# Reading a nanobody's grip on archaeal uS17, mutation by mutation

The surface in question is a patch of exposed strands and neighbouring loops. Greasy side chains lie along its middle, several lysines surround them, and a small acidic stretch sits at one edge. It belongs to the small ribosomal subunit protein uS17 from Archaea, a protein that helps build the ribosome's small subunit; the chain used here may be one domain of it. The binder is a nanobody, a single antibody domain that reaches its target mainly through three loops, CDR1, CDR2 and CDR3.

Target, uS17: MTKNIGLDVKAPDKECNDVNCPFHGNLPVRGQVFTGLVISNKMSATVVVKRTFEKLVTKYERYQKRQSKLHAHNPSCIDAKEGDIVKVAECRPLSKTKTFVVVEVV

Starting nanobody: QVQLQESGGGLVQAGGSLRLSCAASGSTDSIHNIDWDRQAPGKQRELVATILKSGKINYADSVKGRFTISRDNAKNTVYLQMNSLKPEDTAVYYCNADKKYSDDYFEGYWGQGTQVTVSS

Residues are numbered sequentially along each chain, not by an antibody scheme. Every structure and every binding outcome here is a computer prediction, not a measurement, and whether any of these designs really binds is unknown.

In the starting model, CDR2 lies over target residues L37, E82, G83 and I85. CDR3 covers I39, S40, K42, K50 and K69. From CDR1, the binder's H32 touches I39 and E82, while its D35 pairs with K50. Framework residues R45, L47 and W110 add contacts at the rim.

Each variant is compared with the reference, meaning the best design so far. A variant replaces the reference only if its predicted binding is better.

## Y59->I, D103->R and Y109->F

Q: Y59 ends CDR2 and grazes the target's I85 and V106. D103, in CDR3, bonds through its backbone to S40 and lies against K42. Y109, also in CDR3, has no steady contact. What happens when they become isoleucine, arginine and phenylalanine?

A: Predicted binding is reduced, and the starting design stays the reference. The modelled complex is too uncertain for new contacts to be read. One likely factor is charge, since R103 would bring a positive group towards the positive K42. The three mutations came together, so the loss can't be pinned on any one of them.

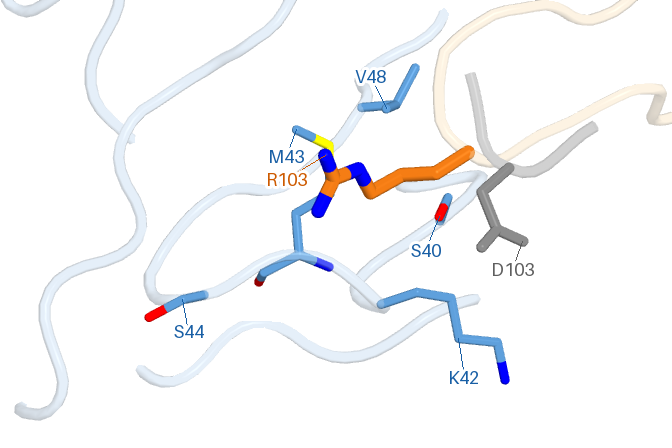
Close-up of D103->R laid onto the earlier design's pose, with the old side chain gray, the new one orange and target residues S40, K42, M43, S44 and V48 blue. Only one of the repeated predictions is pictured each time, with dashes for its possible hydrogen bonds; the text counts only contacts that most of the models share.

## L52->A, K56->L and Y105->R

Q: Two of these positions are in CDR2. L52 rests on the target's E82 and G83, while K56 bonds to the backbone of E82 and pairs with the acidic D84. Y105, in CDR3, touches nothing steadily. How does the design fare with alanine, leucine and arginine there?

A: The combination is predicted to impair binding, so the reference is unchanged. No reliable arrangement emerges from the model. Alanine offers less surface than leucine, and leucine can't carry lysine's positive charge to an acidic edge, so either change could plausibly hurt. The variant doesn't separate them.

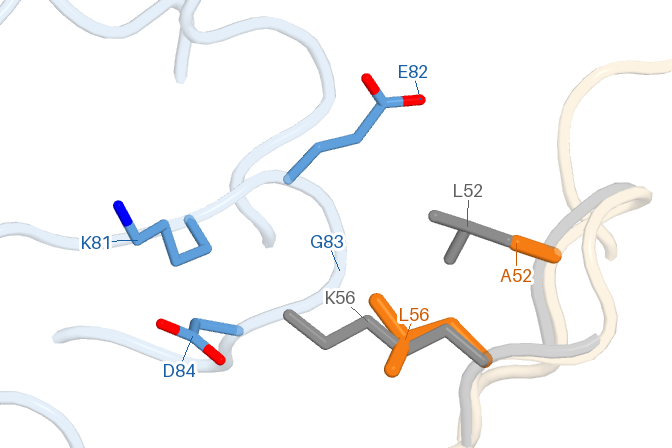
Close-up of K56->L and L52->A beside target residues K81, E82, G83 and D84.

## N96->T, D98->G and G108->R

Q: All three residues are in CDR3. N96 hydrogen-bonds to the target's K50, D98 forms a salt bridge with that same lysine, and G108 makes no steady contact. What follows from threonine, glycine and arginine?

A: Predicted binding is reduced, and the starting design remains the reference. The new contacts can't be trusted, but the old ones suggest a reason: glycine has no acidic group with which to answer K50. The shares of N96->T and G108->R stay unknown.

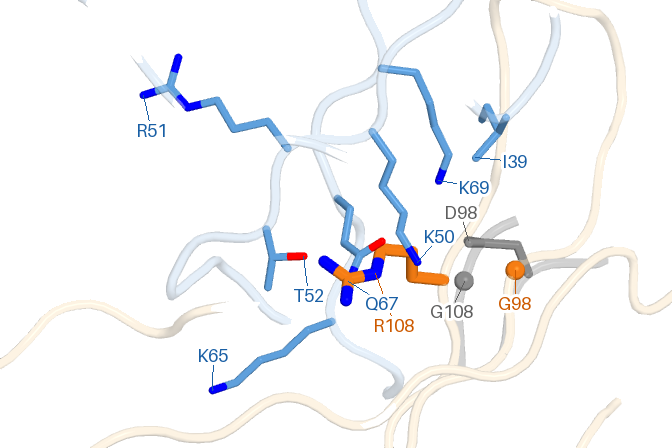
Close-up of D98->G and G108->R laid onto the earlier design's pose, with target residues I39, K50, R51, T52, K65, Q67 and K69.

## E107->K

Q: E107 sits late in CDR3 and has no steady contact with the target. Does it matter if this acidic residue becomes a basic one?

A: Predicted binding is essentially unchanged, and the reference stays as it was. Although the variant's own pose is unclear, the result fits a side chain that was doing little at the interface to begin with.

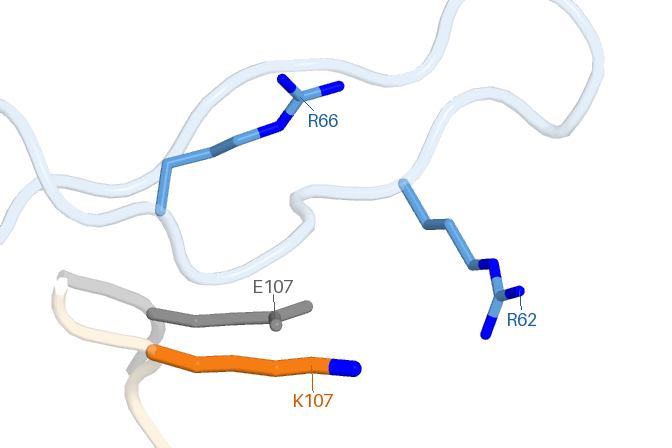
Close-up of E107->K with target residues R62 and R66.

## F106->M

Q: F106, in CDR3, lies across the target's I39, S40 and K69. Can methionine, which is also nonpolar but has no ring, take its place?

A: This mutation is predicted to impair binding, and F106 is kept. The model gives no dependable picture of M106. A reasonable inference is that the aromatic ring covers this mixed surface of isoleucine and lysine better than a flexible chain does.

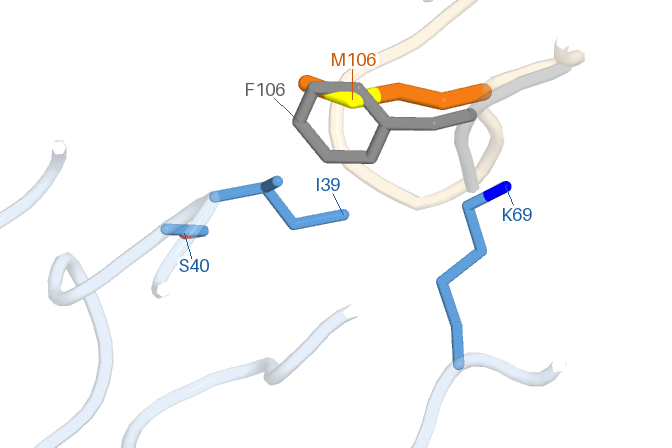
Close-up of F106->M laid onto the earlier design's pose, with target residues I39, S40 and K69.

## D103->E and Y105->I

Q: D103 bonds to the target's S40 through its backbone and rests on K42; its neighbour Y105 has no steady contact. What if the first becomes glutamate, one carbon longer with the same charge, and the second isoleucine?

A: Predicted binding is improved, and this variant becomes the new reference. E103 still rests on K42 and now reaches S40 with its side chain. Nearby, the binder's D104 gains a hydrogen bond to H71. Keeping a negative charge beside K42 probably suits the site. I105 still touches nothing steadily, though its share in the gain isn't isolated.

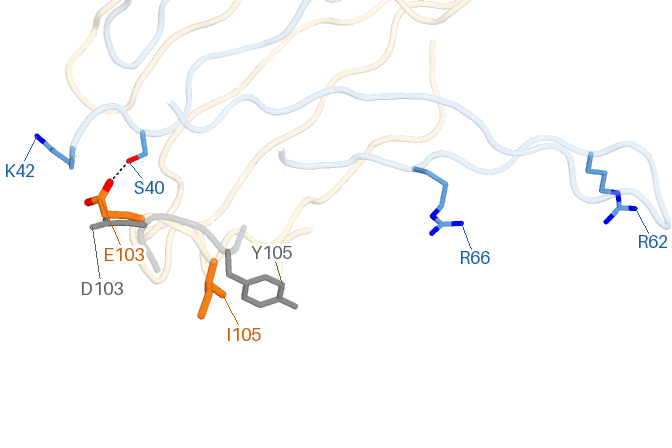
Close-up of D103->E and Y105->I with target residues S40, K42, R62 and R66.

## L52->F

Q: In CDR2, L52 rests on the target's E82 and G83. What does a larger, aromatic side chain do there?

A: It is predicted to improve binding, and F52 joins the reference. The phenylalanine keeps E82 and G83 and extends to L37 and I39, so its added nonpolar surface is the likely benefit. The whole pose shifts too. D104 now lies against M43 and H71, while K56 gives up its salt bridge with D84 and H32 no longer rests on E82. The gain therefore comes with a rearranged interface, not just one new contact.

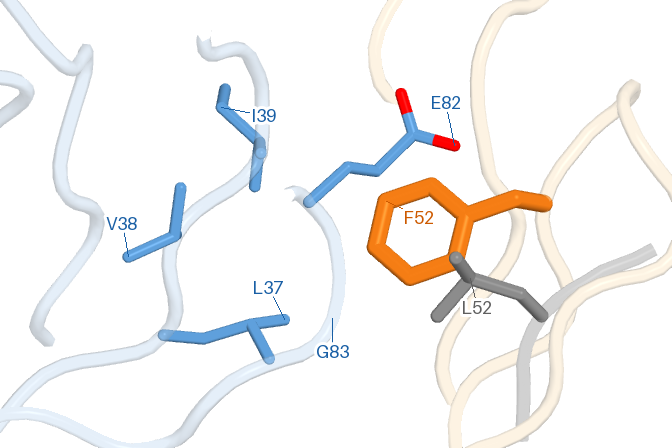
Close-up of L52->F with target residues L37, V38, I39, E82 and G83.

## N58->E

Q: N58, in CDR2, uses its side chain to bond to the backbone of the target's G83 and also rests on I85. Would glutamate serve as well?

A: Predicted binding is reduced, and N58 stays. E58 still lies against G83, but the hydrogen bond and the contact with I85 are gone. Losing that bond is the simplest explanation, as nothing in the model replaces it.

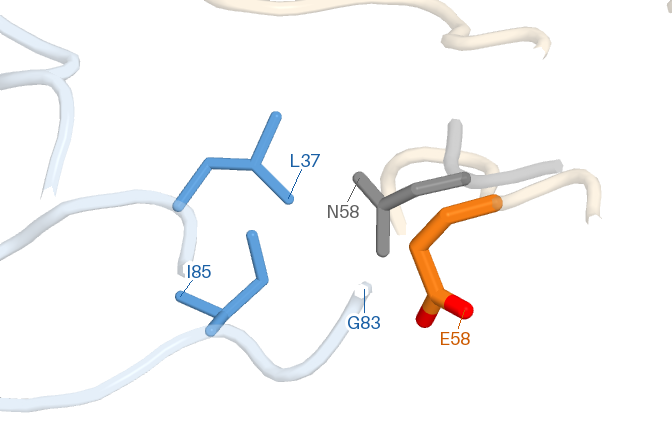
Close-up of N58->E with target residues L37, G83 and I85.

## F52->H

Q: F52 now spans the target's L37, I39, E82 and G83. Histidine also has a ring, but a smaller and more polar one. How does it compare?

A: Predicted binding falls sharply, and the reference keeps F52. The model finds no stable placement for the variant, so H52 has no contacts to inspect. Its polarity is a likely handicap beside L37 and I39, which suggests that a ring alone isn't enough here.

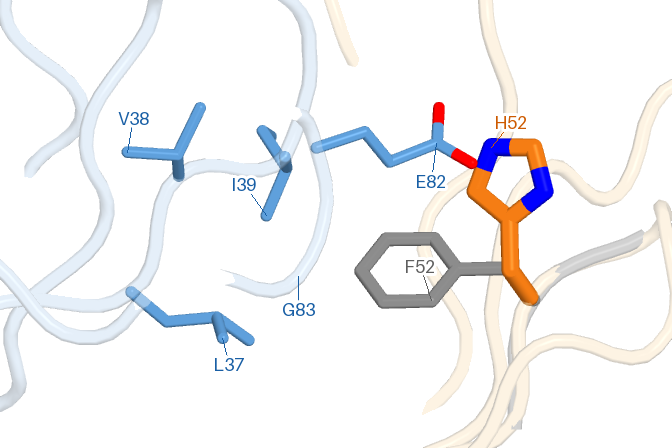
Close-up of F52->H laid onto the earlier design's pose, with target residues L37, V38, I39, E82 and G83.

## F52->L and G108->D

Q: The first mutation returns CDR2 position 52 to its starting residue, leucine. The second puts an acid at G108, a CDR3 residue that only brushes the target's K69. What does the pair do?

A: Together they are predicted to impair binding severely, and neither is kept. The interface can't be read with confidence. Leucine's smaller side chain would be expected to cover less of the surface F52 reaches, but G108->D may also contribute, and this variant can't divide the blame.

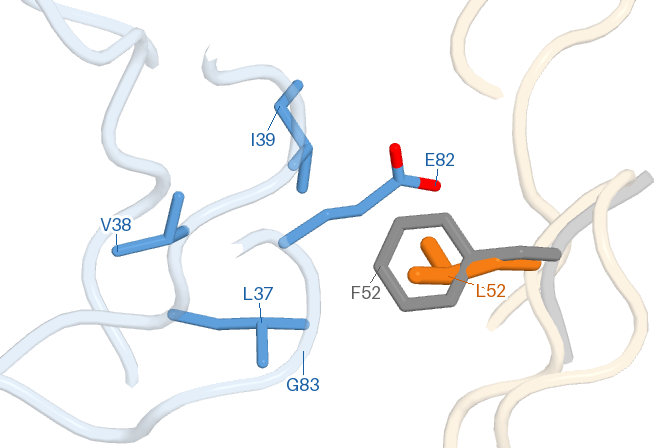
Close-up of F52->L with target residues L37, V38, I39, E82 and G83.

## F52->Y and E107->V

Q: Tyrosine is phenylalanine plus a hydroxyl group, so it tests a small polar addition at position 52. At the same time E107, which rests on the target's R66 in this reference, becomes valine. Is the pair tolerated?

A: Predicted binding is much reduced, and the reference stands. Again the complex doesn't resolve clearly. The hydroxyl may be unwelcome against the nonpolar part of the patch, but losing the acidic E107 near R66 could matter as well, so the case against tyrosine remains tentative.

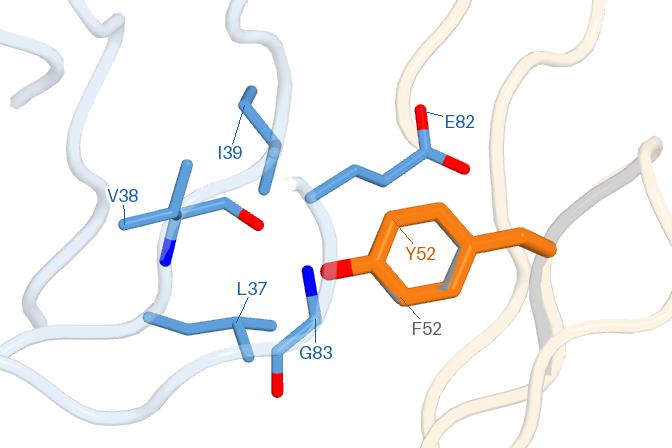
Close-up of F52->Y laid onto the earlier design's pose, with target residues L37, V38, I39, E82 and G83.

## D104->K

Q: D104, in CDR3, lies against the target's M43 and H71 and bonds to H71 through its backbone. What changes when its acidic side chain becomes a long basic one?

A: Predicted binding is improved, and K104 enters the reference. The contacts at this position read the same as before: M43, H71 and the backbone bond all remain. Elsewhere, R45 comes to rest on E54 and D98 on K69. These contacts don't clearly explain why lysine is favored.

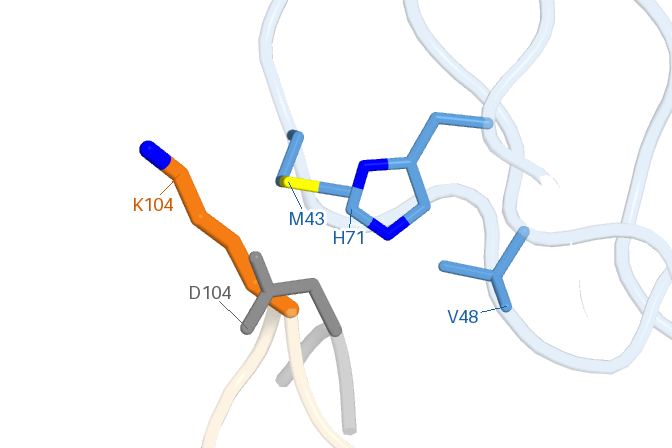
Close-up of D104->K with target residues M43, V48 and H71.

## H32->N

Q: H32, in CDR1, bonds to the backbone of the target's I39, rests on that residue and also bonds to E82. Asparagine is smaller. What does the exchange bring?

A: The mutation is predicted to improve binding, and N32 is carried forward. It keeps the bond to the backbone of I39 but loses both the packing there and the bond to E82. R45 also loses its contact with E54. With fewer contacts and a better prediction, the model leaves the gain unexplained.

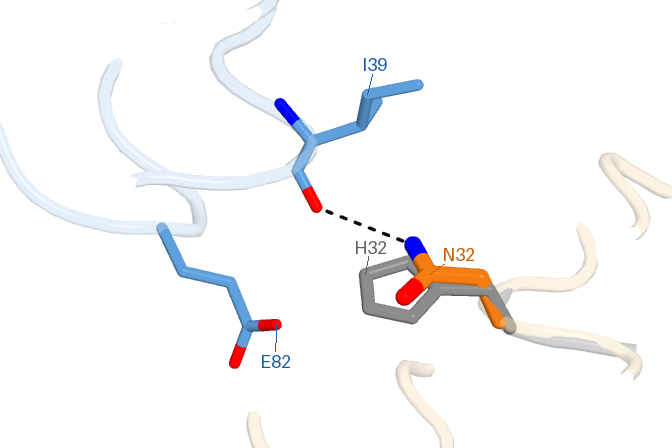
Close-up of H32->N with target residues I39 and E82.

## D35->G, I105->Y and E107->K

Q: D35, in CDR1, forms a salt bridge with the target's K50. In CDR3, I105 has no steady contact and E107 only grazes K69. What if they become glycine, tyrosine (the starting residue at 105) and lysine?

A: Predicted binding is improved, and all three mutations join the reference. None of the new residues touches the target steadily, and the D35 salt bridge is gone. The visible gain lies in the framework, where R45 now forms a salt bridge and a backbone hydrogen bond with E54, and E46 rests on F53. That pairing of opposite charges may help offset the loss at K50. Which mutation matters most is unresolved.

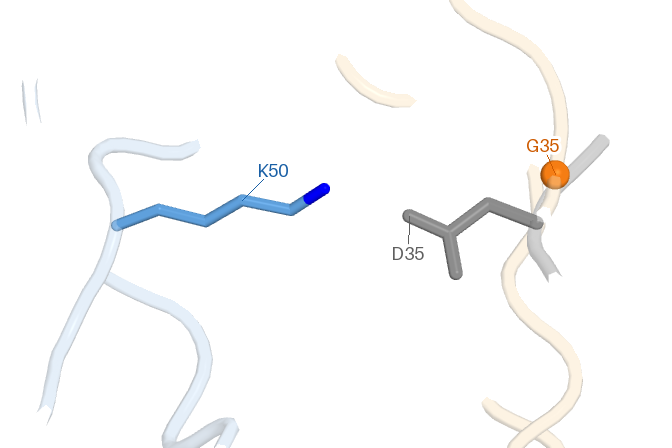
Close-up of D35->G with target residue K50.

## N33->L, S54->R and D98->Q

Q: N33, in CDR1, brushes the target's I39 and K50. S54, in CDR2, hydrogen-bonds to E82. D98, in CDR3, rests on I39 and K69 and pairs with both K50 and K69. What becomes of the design with leucine, arginine and glutamine?

A: Predicted binding drops by a wide margin, and the reference is retained. No trustworthy pose is available. Glutamine is close to aspartate in character but uncharged, so losing the attraction to two lysines is a plausible cause. The other two mutations could also contribute.

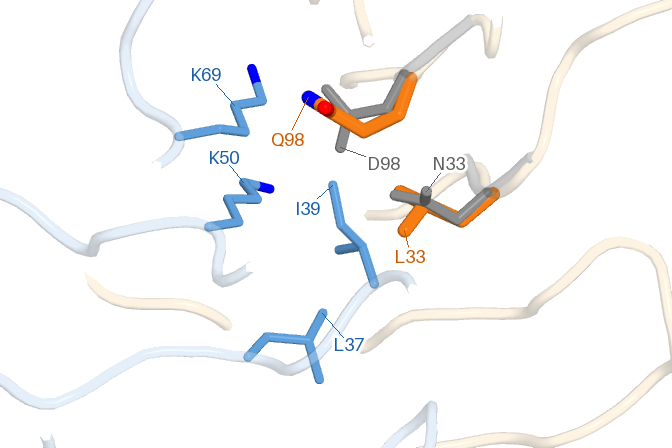
Close-up of D98->Q and N33->L with target residues L37, I39, K50 and K69.

## F106->Y

Q: F106 now covers the target's I39, S40, V48 and K69. Does a hydroxyl on its ring make a difference?

A: Predicted binding is about the same, so F106 stays in the reference. Y106 keeps every one of those contacts and adds a hydrogen bond to S40, while the framework's Q44 loses its contact with K55. The preserved aromatic ring probably explains why the change is tolerated.

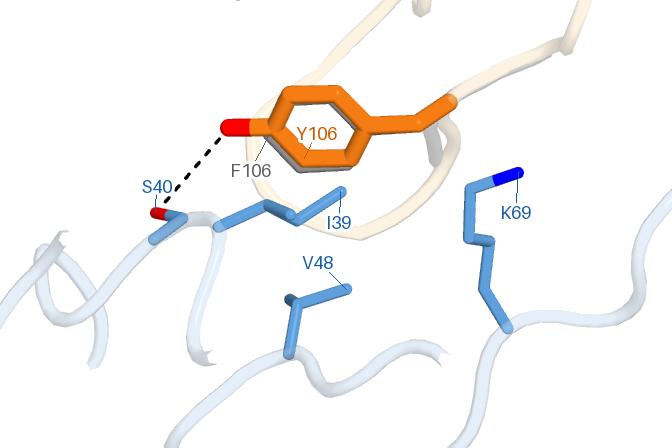
Close-up of F106->Y with target residues I39, S40, V48 and K69.

## D98->P

Q: Here D98 is changed alone. What does proline, uncharged and rigid, do in place of the aspartate that pairs with the target's K50 and K69?

A: It is predicted to impair binding severely, and D98 remains. The variant's interface is not resolved, but this time the loss belongs to a single mutation. Removing the negative charge is a likely reason, though proline's effect on the loop's shape could add to it.

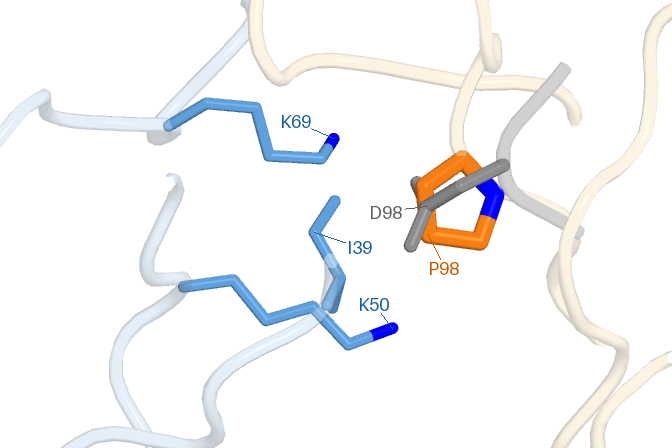
Close-up of D98->P laid onto the earlier design's pose, with target residues I39, K50 and K69.

## N33->R

Q: N33, in CDR1, lightly touches the target's I39 and K50. What happens when a long, positively charged side chain is placed there?

A: Predicted binding is reduced, and N33 is kept. R33 lies against K50, where like charges should repel. The binder's D37 gains a salt bridge with K50, but D98 loses its own, N96 loses its hydrogen bond to the same lysine, and N58 no longer rests on L37.

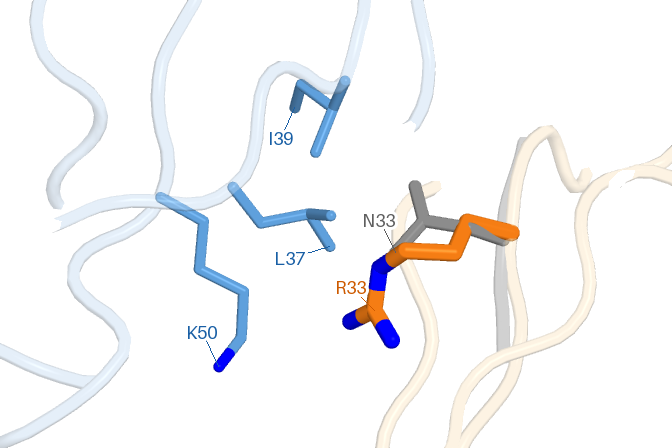
Close-up of N33->R with target residues L37, I39 and K50.

## F106->V

Q: Valine is nonpolar like phenylalanine, but much smaller and without a ring. Can it hold the F106 position in CDR3?

A: Predicted binding is reduced, and the reference keeps F106. V106 touches only I39, giving up S40, V48 and K69, and D98 loses its packing on I39 and K69. The smaller side chain probably leaves too much of this surface uncovered.

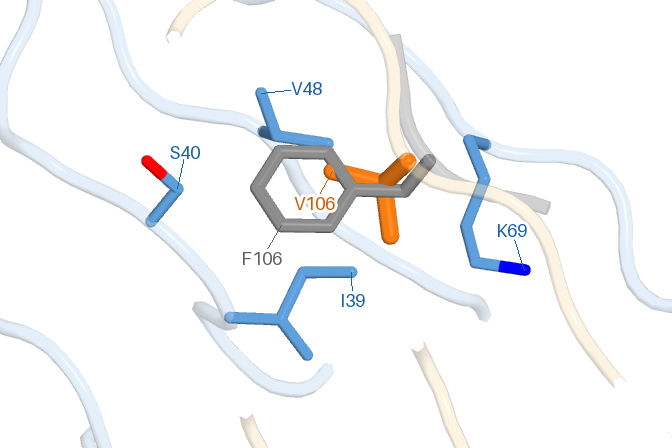
Close-up of F106->V with target residues I39, S40, V48 and K69.

## The best design

The overall best is the reference set by D35->G, I105->Y and E107->K. Relative to the start it carries H32->N, D35->G, L52->F, D103->E, D104->K and E107->K; position 105 is back to its original tyrosine. Its predicted binding is far better than that of the starting design, and its modelled interface is confident.

Final nanobody: QVQLQESGGGLVQAGGSLRLSCAASGSTDSINNIGWDRQAPGKQRELVATIFKSGKINYADSVKGRFTISRDNAKNTVYLQMNSLKPEDTAVYYCNADKKYSEKYFKGYWGQGTQVTVSS

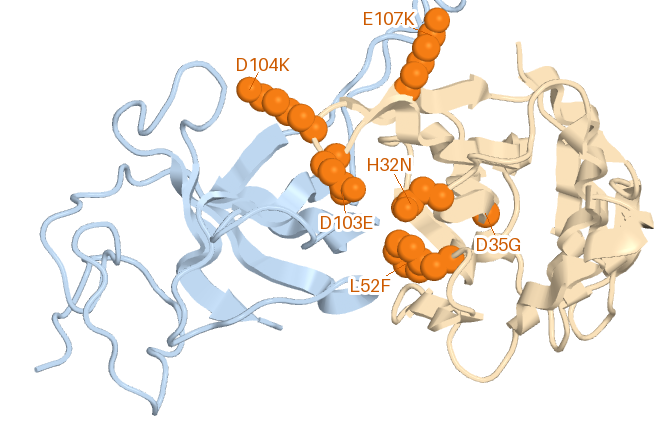
The whole final complex, with the target pale blue, the binder pale orange and the side chains that differ from the start shown as orange spheres.

## What this surface wants from a binder

The predictions favor a large, nonpolar aromatic at CDR2 position 52, where phenylalanine spans the target's L37, I39, E82 and G83. Histidine alone is strongly disfavored. Leucine is weaker than phenylalanine in the direct exchange, while alanine and tyrosine did poorly only alongside other mutations.

At CDR3 position 106 they favor an aromatic ring over I39, S40, V48 and K69. Phenylalanine and tyrosine are about equal, whereas methionine and valine both fall short.

Position 98 calls for an acid facing K50 and K69. Proline alone is strongly disfavored, and glycine and glutamine appear only in losing combinations. It also seems wise to avoid a new positive charge near K50, as arginine at position 33 shows.

Asparagine at position 58 is worth keeping for its bond to the backbone of G83; glutamate loses it. At position 32, asparagine is preferred to histidine, though the contacts don't say why. Lysine at 104 is likewise preferred to aspartate, without a clear reason.

Other lessons are softer because the mutations came in groups. An acid at 103 looks suitable beside K42, with glutamate in a winning combination and arginine in a losing one. Lysine at 56, near the acidic edge, is probably best left alone. Glycine at 35 is acceptable in the best design, where D98 still answers K50 and R45 pairs with E54.

Taken together, the predictions favor broad aromatic cover over the greasy centre, negative charge towards the lysines, and polar side chains where they can bond to the target's backbone.